# Designing a nanobody against the putative tautomerase YusQ

Target, putative tautomerase YusQ: MPLVRIDLARGKTEHYRQTVGDVVYEAMIATLNVPADDRFQIIAEHSPNDFIVDQNYLGIKRTDDVIVIQVTLNAGRSVDLKRAFYKAVADGLHQRLDLRREDVFINLVETAKENWSFGNGEAQYA

Starting nanobody, numbered sequentially along the chain: EVQLVESGGGLVQPGGSLRLSCAASGRTFSGLDMGWYRQAPGKGRELVAGISGWRDRTGYADSVKGRFTISRDNAKNTLYLQMNSLRPEDTAVYYCAFEELVYEGGEFVWLDYWGQGTLVTVSS

In silico complex, binder last:
Amino acid sequence: MPLVRIDLARGKTEHYRQTVGDVVYEAMIATLNVPADDRFQIIAEHSPNDFIVDQNYLGIKRTDDVIVIQVTLNAGRSVDLKRAFYKAVADGLHQRLDLRREDVFINLVETAKENWSFGNGEAQYA
Amino acid sequence: EVQLVESGGGLVQPGGSLRLSCAASGRTFSGLDMGWYRQAPGKGRELVAGISGWRDRTGYADSVKGRFTISRDNAKNTLYLQMNSLRPEDTAVYYCAFEELVYEGGEFVWLDYWGQGTLVTVSS
Repeated sequence: MPLVRIDLARGKTEHYRQTVGDVVYEAMIATLNVPADDRFQIIAEHSPNDFIVDQNYLGIKRTDDVIVIQVTLNAGRSVDLKRAFYKAVADGLHQRLDLRREDVFINLVETAKENWSFGNGEAQYA
Repeated sequence: EVQLVESGGGLVQPGGSLRLSCAASGRTFSGLDMGWYRQAPGKGRELVAGISGWRDRTGYADSVKGRFTISRDNAKNTLYLQMNSLRPEDTAVYYCAFEELVYEGGEFVWLDYWGQGTLVTVSS
């Protein structure tokens, strides 16, 4: 079960933001073997002064349209599956929203099953 | 051999209504991310309304929100766009489309499928 945070600048439509969430969800299912219907996403818009992303890091040119995507998930996926995920998200956002691939920033955070509490103060995966 | 066929376009006066339909052969619509797009003369194609495969969550362009409603009937394998309070700026060719992520040739690839379009003209 992954938890997704999606951060972007204020000014995009509701549909735009929903599409970002949908692309990430479909990519997780196809490439990271996430079960269908497991979907936890937090999508946050930021003013320019509260959203600072280096526009040149590693020689990759980013614009104010950059989207930062952080996915927390249980460990165990191969590097090849992770690469497929990064590519699927960038390609999907480019195809559906005309977003530059350089503006798709992804971080995966792997954790152990005992690090989840889905409610009731219990560790349901432990 | 997936085919998408739009219907329901036509000439309508400002303030009027139309209902567009998109029927499919070769692919069921259940569980797909789908949408209605439009292209006005001299402009690029824009998304008008979308429906997610996940629990049929809907989203709209700001210009149509509150006036247009997207829906899907899985039993009839048909996508709809109900267009109310039409304005001259809604004049466009309307397309239905869906995208899916498939594994082909050793990699995951987004494929998209489009209908041929149906013309909506809003004029007095």

Every structure here, and every gain, loss or tie in binding, is a computational estimate rather than a measurement.

## 1. p.Thr58Phe + p.Leu101Met

Each variant is compared with its parent, the best design so far, which here is the starting nanobody. In CDR2, the binder's Thr58 makes a backbone hydrogen bond to target Gln18. In CDR3, Leu101 rests against target Ala27, Ala30 and Ala88.

The predicted effect of the two mutations on binding is a large reduction, and neither is kept. The model cannot place the variant reliably. A bulky ring at 58 or a longer chain at 101 may fit poorly, but the pair cannot be separated.

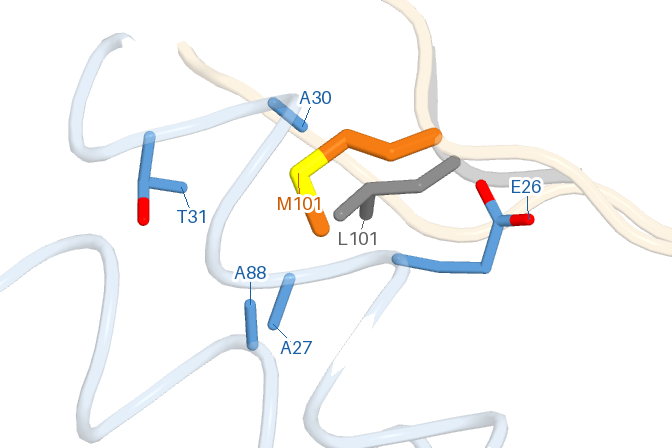
Close-up of p.Leu101Met near target Ala27, Ala30 and Ala88, with the old side chain in gray, the new one in orange and target residues in blue. Each close-up shows one of several predicted models, with close polar atoms joined by dashes; the text follows the consensus of the predictions, so the two can differ.

## 2. p.Phe108Asn

The binder's Phe108, in CDR3, lies against target Ala30, Thr31 and Ala84.

This mutation is expected to lower affinity sharply and is discarded. No dependable bound arrangement emerges. The patch consists largely of methyl groups, so a small polar amide probably covers it poorly and sheds water without finding good hydrogen-bond partners.

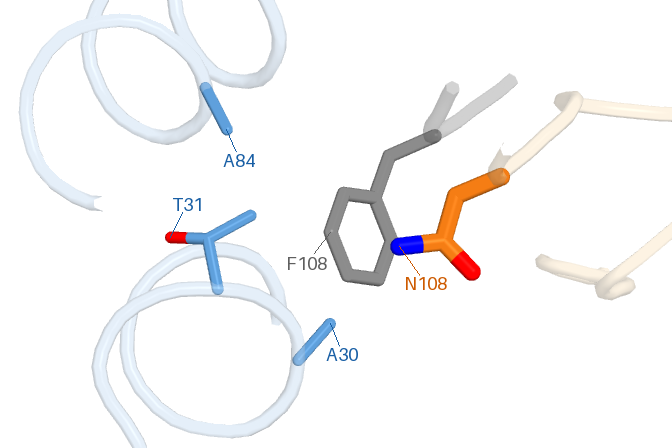
The p.Phe108Asn variant laid onto the parent's pose, with target Ala30, Thr31 and Ala84.

## 3. p.Gly50Gln + p.Trp110Ile

The binder's Gly50, in CDR2, only grazes target His15. Trp110, in CDR3, spreads across target Val23, Glu26, Asp91 and Gly92 and hydrogen-bonds to the backbone of Ala88.

The variant is predicted to be a far worse binder than the parent, which stays. Its position on the target is uncertain. Isoleucine has neither the breadth nor the hydrogen-bond donor of an indole, though crowding by Gln50 could also contribute.

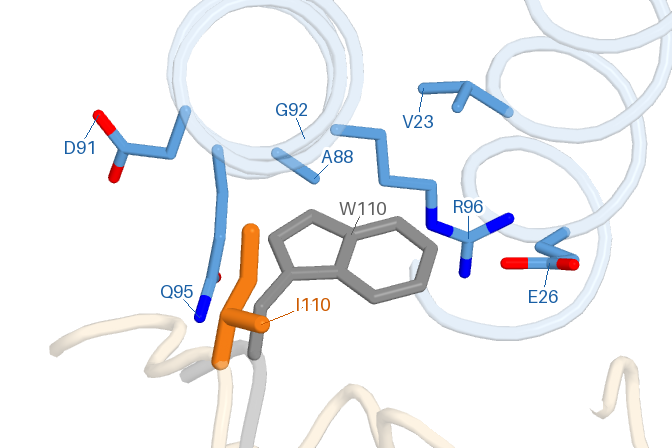
Close-up of p.Trp110Ile with target Val23, Glu26, Ala88, Asp91 and Gly92.

## 4. p.Leu111Tyr

The binder's Leu111, in CDR3, makes only glancing contact with target Gln95.

Applied to the parent, the mutation is roughly neutral for predicted binding, and leucine is retained. Tyrosine likewise just brushes Gln95. This position seems too peripheral for a ring and a hydroxyl to add much.

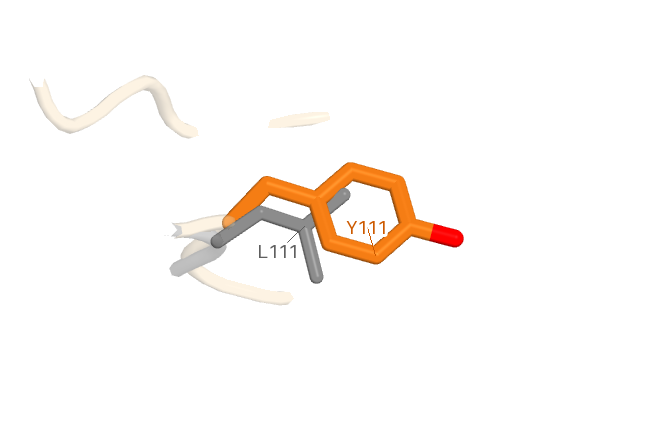
Close-up of p.Leu111Tyr, with no target residue near enough to be drawn.

## 5. p.Ser52Gly

The binder's Ser52, in CDR2, hydrogen-bonds to target Asp22.

The variant is predicted to associate with the target less readily than the parent, so serine stays. The model settles on no trustworthy complex. Glycine removes the hydroxyl available to Asp22 and may also loosen the loop.

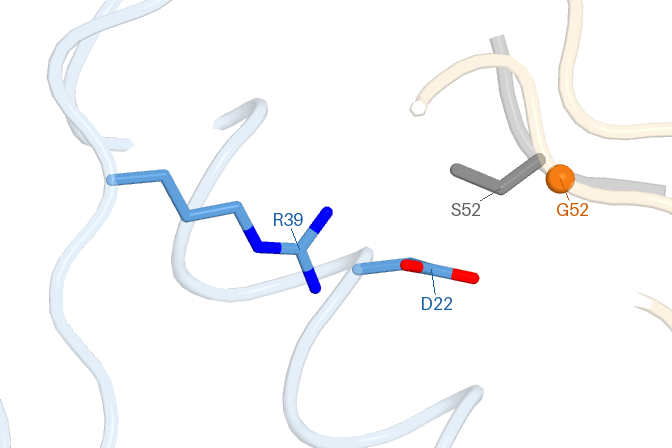
Close-up of p.Ser52Gly with target Asp22 and Arg39.

## 6. p.Trp110Leu

The binder's Trp110, which spans target Val23, Glu26, Asp91 and Gly92 and bonds to the Ala88 backbone, now changes on its own.

If this mutation were made, binding would probably be severely compromised, and it is set aside. Again the binder finds no reliable placement. Together with variant 3, this suggests that hydrophobicity alone is insufficient here: the site favors a broad ring that also donates a hydrogen bond.

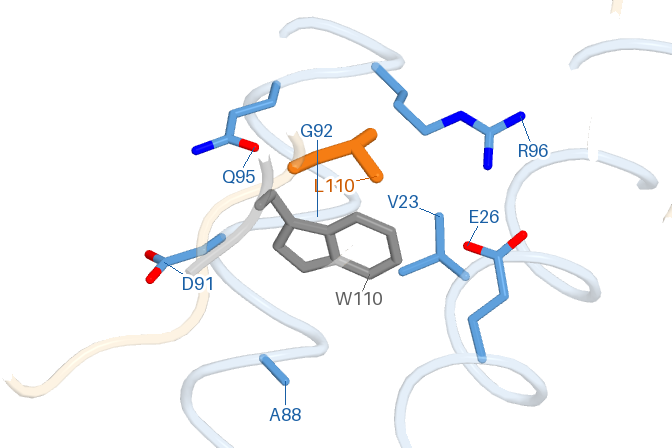
Close-up of p.Trp110Leu with target Val23, Glu26, Ala88, Asp91 and Gly92.

## 7. p.Asp33Trp

The binder's Asp33, in CDR1, forms a salt bridge with target Arg96. It also touches target Asp22 and sits near Glu26, both negative like itself.

The computed effect on binding is an improvement, and this variant becomes the parent. Trp33 lies against Asp22 and Arg96. Elsewhere, binder Gly59 moves its backbone hydrogen bond from target Gln18 to His15, and binder Asp112 reaches target Gln95. Relief from repulsion and a broad contact surface probably outweigh the lost salt bridge.

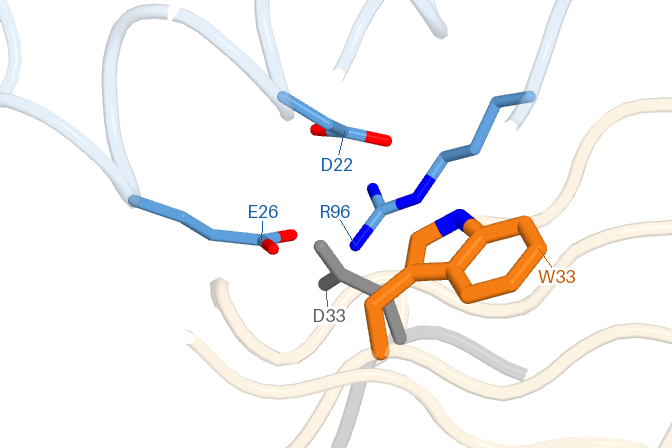
Close-up of p.Asp33Trp with target Asp22, Glu26 and Arg96.

## 8. p.Gly59Tyr

The binder's Gly59, in CDR2, meets target His15 through a backbone hydrogen bond.

The mutation is expected to raise affinity and is carried forward. Tyr59 runs along target His15, Gln18, Thr19 and Asp22, hydrogen-bonding to Asp22. Binder Leu47 and Trp54 gain hydrogen bonds to target His15 and the Asp37 backbone, respectively, while binder Tyr60 loses one to His15. Binder Arg57 gives up its packing against target Gln18 and its unfavorable proximity to Arg39. The ring apparently covers helix surface that glycine left bare.

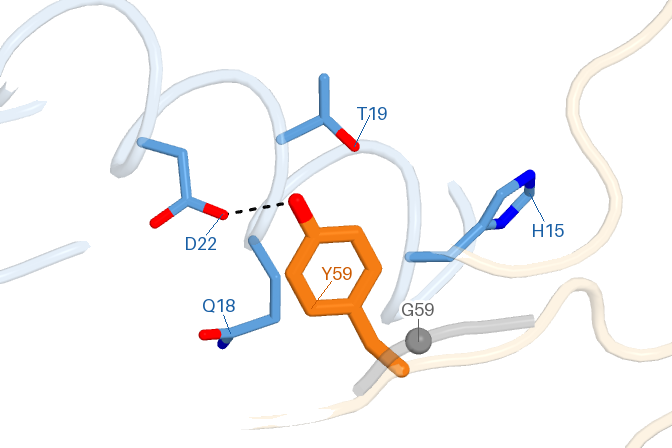
Close-up of p.Gly59Tyr with target His15, Gln18, Thr19 and Asp22.

## 9. p.Trp33Glu

In the parent, the binder's Trp33 rests on target Asp22 and Arg96.

The glutamate variant is predicted to be a much poorer binder and is dropped. Glu33 forms a salt bridge with Arg96 but brings negative charge back beside Asp22 and Glu26. Binder Leu47 loses its bond to target His15, and binder Trp54 and Arg55 lose theirs to target Asp37. The salt bridge seems unable to offset the repulsion and the missing ring.

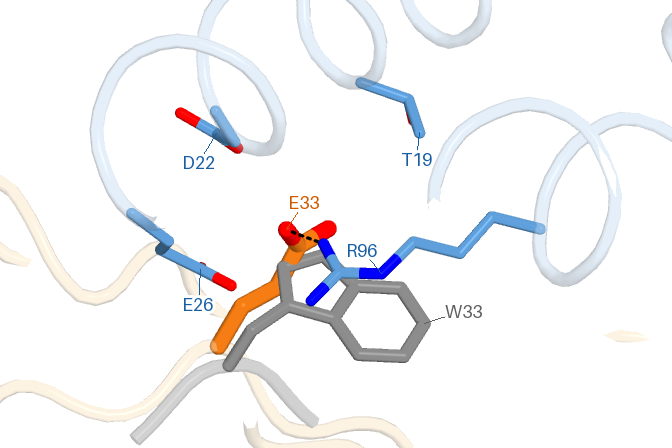
Close-up of p.Trp33Glu with target Asp22, Glu26 and Arg96.

## 10. p.Trp33Asp

This mutation swaps the binder's Trp33, against target Asp22 and Arg96, for the original aspartate, now with Tyr59 present.

Applied to the parent, it strongly disfavors binding in the prediction, so tryptophan stays. The Arg96 salt bridge returns along with the like-charge approach to Asp22 and Glu26. The binder shifts, and its Leu47, Ser52 and Trp54 lose hydrogen bonds. Both acids fare badly, which points to charge more than chain length.

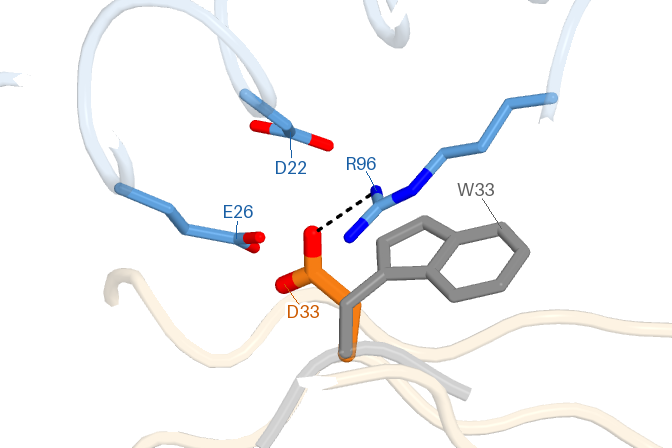
Close-up of p.Trp33Asp with target Asp22, Glu26 and Arg96.

## 11. p.Trp33Met + p.Ser52Val

Both binder residues meet target Asp22: Ser52 through a hydrogen bond, and Trp33 through packing that extends to target Arg96.

The variant is predicted to associate far less readily than the parent, and neither mutation is kept. Met33 touches Asp22 but misses Arg96, while Val52, lacking a hydroxyl, hardly reaches Asp22. The bonds to target His15 and Asp37 lost in variant 9 disappear here too. Either mutation, or both, could be responsible.

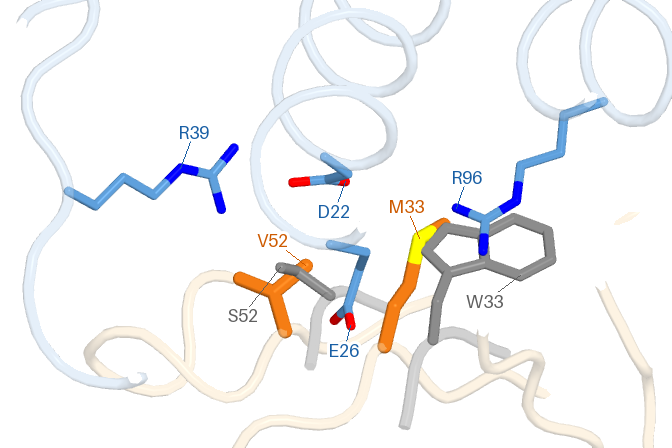
Close-up of p.Trp33Met + p.Ser52Val with target Asp22, Glu26, Arg39 and Arg96.

## 12. p.Trp33Tyr

The binder's Trp33, which reaches both target Asp22 and Arg96, gives way to a smaller aromatic residue.

With this mutation, binding would probably be compromised, though less than with the acids, and the parent stands. Tyr33 keeps Arg96 but loses Asp22, and the same bonds to target His15 and Asp37 vanish. Among the uncharged residues tried here, only tryptophan spans both partners, so size probably matters as well as charge.

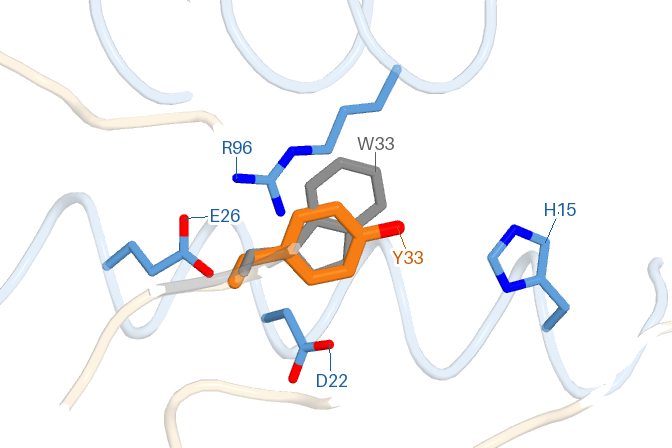
Close-up of p.Trp33Tyr with target Asp22, Glu26 and Arg96.

## 13. p.Glu99Tyr

The binder's Glu99, in CDR3, lies against target Gln95 and Arg96, with a hydrogen bond to the former and a salt bridge to the latter.

The predicted effect on binding is an improvement, making this variant the parent. Tyr99 contacts both residues and hydrogen-bonds to the Gln95 backbone. Binder Ser52 gains a hydrogen bond to target Arg39, while binder Leu101 leaves target Ala27. As at position 33, a ring beside Arg96 outperforms an acid, perhaps because an exposed salt bridge contributes little in water.

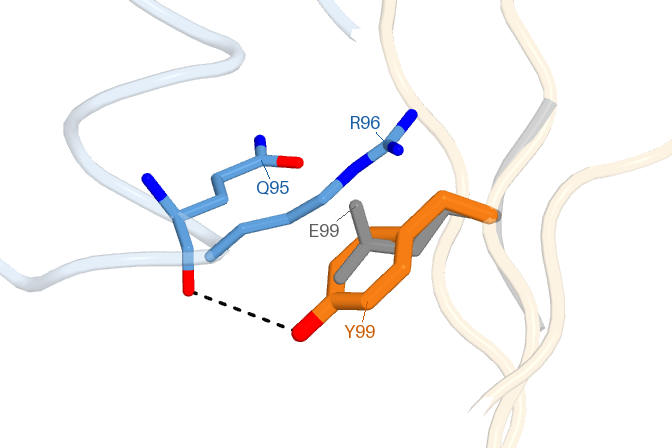
Close-up of p.Glu99Tyr with target Gln95 and Arg96.

## 14. p.Arg57Glu

In the current parent, the binder's Arg57, in CDR2, hydrogen-bonds to target Gln18.

The charge reversal is expected to lower affinity and is not adopted. Glu57 scarcely reaches Gln18. Binder Leu101 regains target Ala27, but binder Trp33 loses target Asp22, and binder Ser52 and Trp54 lose hydrogen bonds to target Arg39 and Asp37. Arginine's long, hydrogen-donating side chain may help hold CDR2 in place.

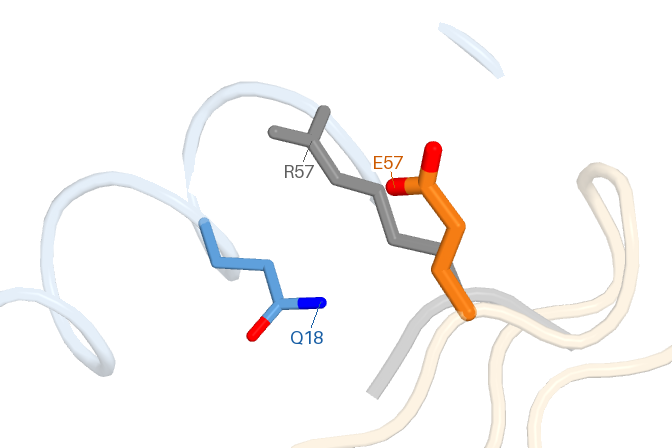
Close-up of p.Arg57Glu with target Gln18.

## 15. p.Ser52Thr + p.Arg55Tyr

The binder's Ser52 hydrogen-bonds to target Asp22 and Arg39, and its CDR2 neighbor Arg55 forms a salt bridge with target Asp37.

This variant is predicted to be a far weaker binder than the parent and is discarded. Thr52 only skims target Gln18 and Asp22, and Tyr55 finds no lasting partner. Binder Trp54 loses its bond to Asp37, and binder Tyr59 leaves Asp22 while picking up target Glu14. Threonine's extra methyl may misalign the hydroxyl, but the lost salt bridge is an equally plausible cause.

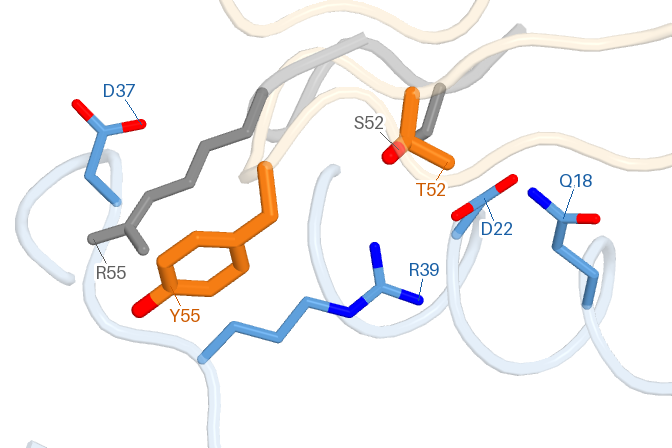
Close-up of p.Ser52Thr + p.Arg55Tyr with target Gln18, Asp22, Asp37 and Arg39.

## 16. p.Tyr59Lys

The binder's Tyr59 covers target His15, Gln18, Thr19 and Asp22 and hydrogen-bonds to Asp22.

Applied to the parent, lysine is computed to disfavor binding, so tyrosine remains. Lys59 still touches His15 and Gln18, hydrogen-bonds to Thr19 and forms a salt bridge with Asp22, but binder Ser52 loses its own bond to Asp22. These contacts do not fully explain the drop. A rigid ring may simply fit the helix better than a flexible chain.

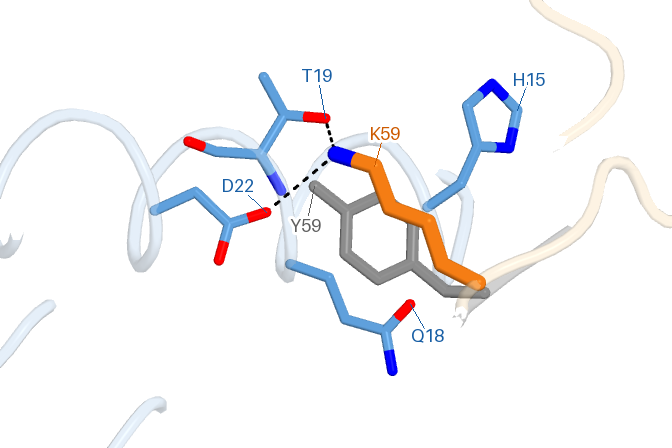
Close-up of p.Tyr59Lys with target His15, Gln18, Thr19 and Asp22.

## 17. p.Phe108Ile + p.Asp112Glu

The binder's Phe108 sits against target Ala30, Thr31 and Ala84, while Asp112, also in CDR3, has no persistent target contact in this parent.

The variant is predicted to associate more readily than the parent, and both mutations are kept. Ile108 gives up Ala30, retains Thr31 and Ala84, and adds target Lys87 and Ala88, with a backbone hydrogen bond to Lys87. The longer Glu112 hydrogen-bonds to target Gln95. Binder Glu107 gains a salt bridge with Lys87, and binder Leu101 recovers target Ala27. Isoleucine, unlike asparagine, preserves a nonpolar surface and may let the loop settle closer, but neither mutation can be credited alone.

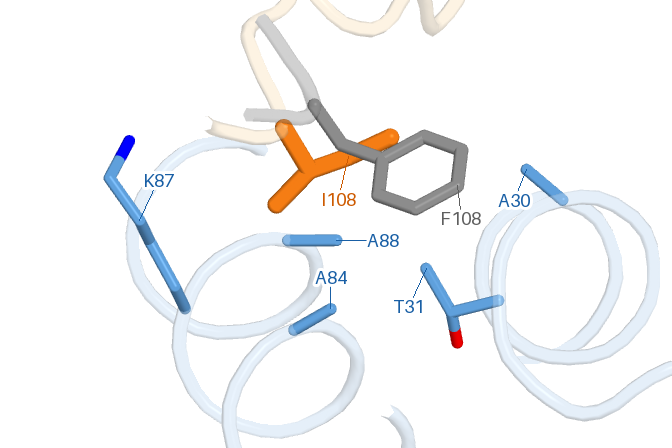
Close-up of p.Phe108Ile with target Ala30, Thr31, Ala84, Lys87 and Ala88.

## What YusQ wants from a binder

The best design overall carries p.Asp33Trp + p.Gly59Tyr + p.Glu99Tyr + p.Phe108Ile + p.Asp112Glu. It is predicted to bind far better than the starting nanobody, with a confidently modelled interface.

Final sequence: EVQLVESGGGLVQPGGSLRLSCAASGRTFSGLWMGWYRQAPGKGRELVAGISGWRDRTYYADSVKGRFTISRDNAKNTLYLQMNSLRPEDTAVYYCAFYELVYEGGEIVWLEYWGQGTLVTVSS

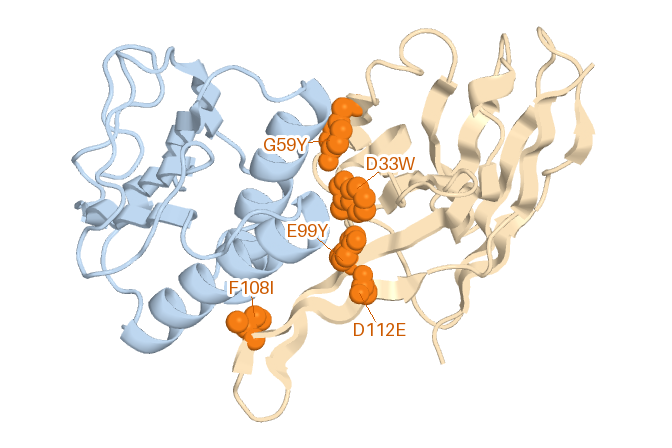
The whole final complex, with the target in pale blue, the binder in pale orange and side chains that differ from the start as orange spheres.

The predictions favor aromatic side chains over the target's helices. Binder Trp33 sits against target Asp22, Tyr59 runs from target His15 to Asp22, and Tyr99 lies against target Gln95 and Arg96. Binder Trp110 supplies both a broad surface and a hydrogen bond to the target's Ala88 backbone. The target's alanine-rich patch suits nonpolar residues, here binder Leu101 and Ile108.

Polar contacts complete the modelled interface. The small hydroxyl side chain of binder Ser52 links target Asp22 and Arg39, and binder Glu112 reaches target Gln95. Binder Arg55, Lys65 and Glu107 pair with target Asp37, Glu14 and Lys87, although none of these salt bridges is tested in isolation.

The predictions argue against an acid at binder position 33 or 57, a small polar residue at 108, an aliphatic replacement at 110, and giving up serine at 52. They also caution against choosing a residue for its salt bridge alone: at binder positions 33, 59 and 99, an aromatic ring is favored over a charged side chain that makes one.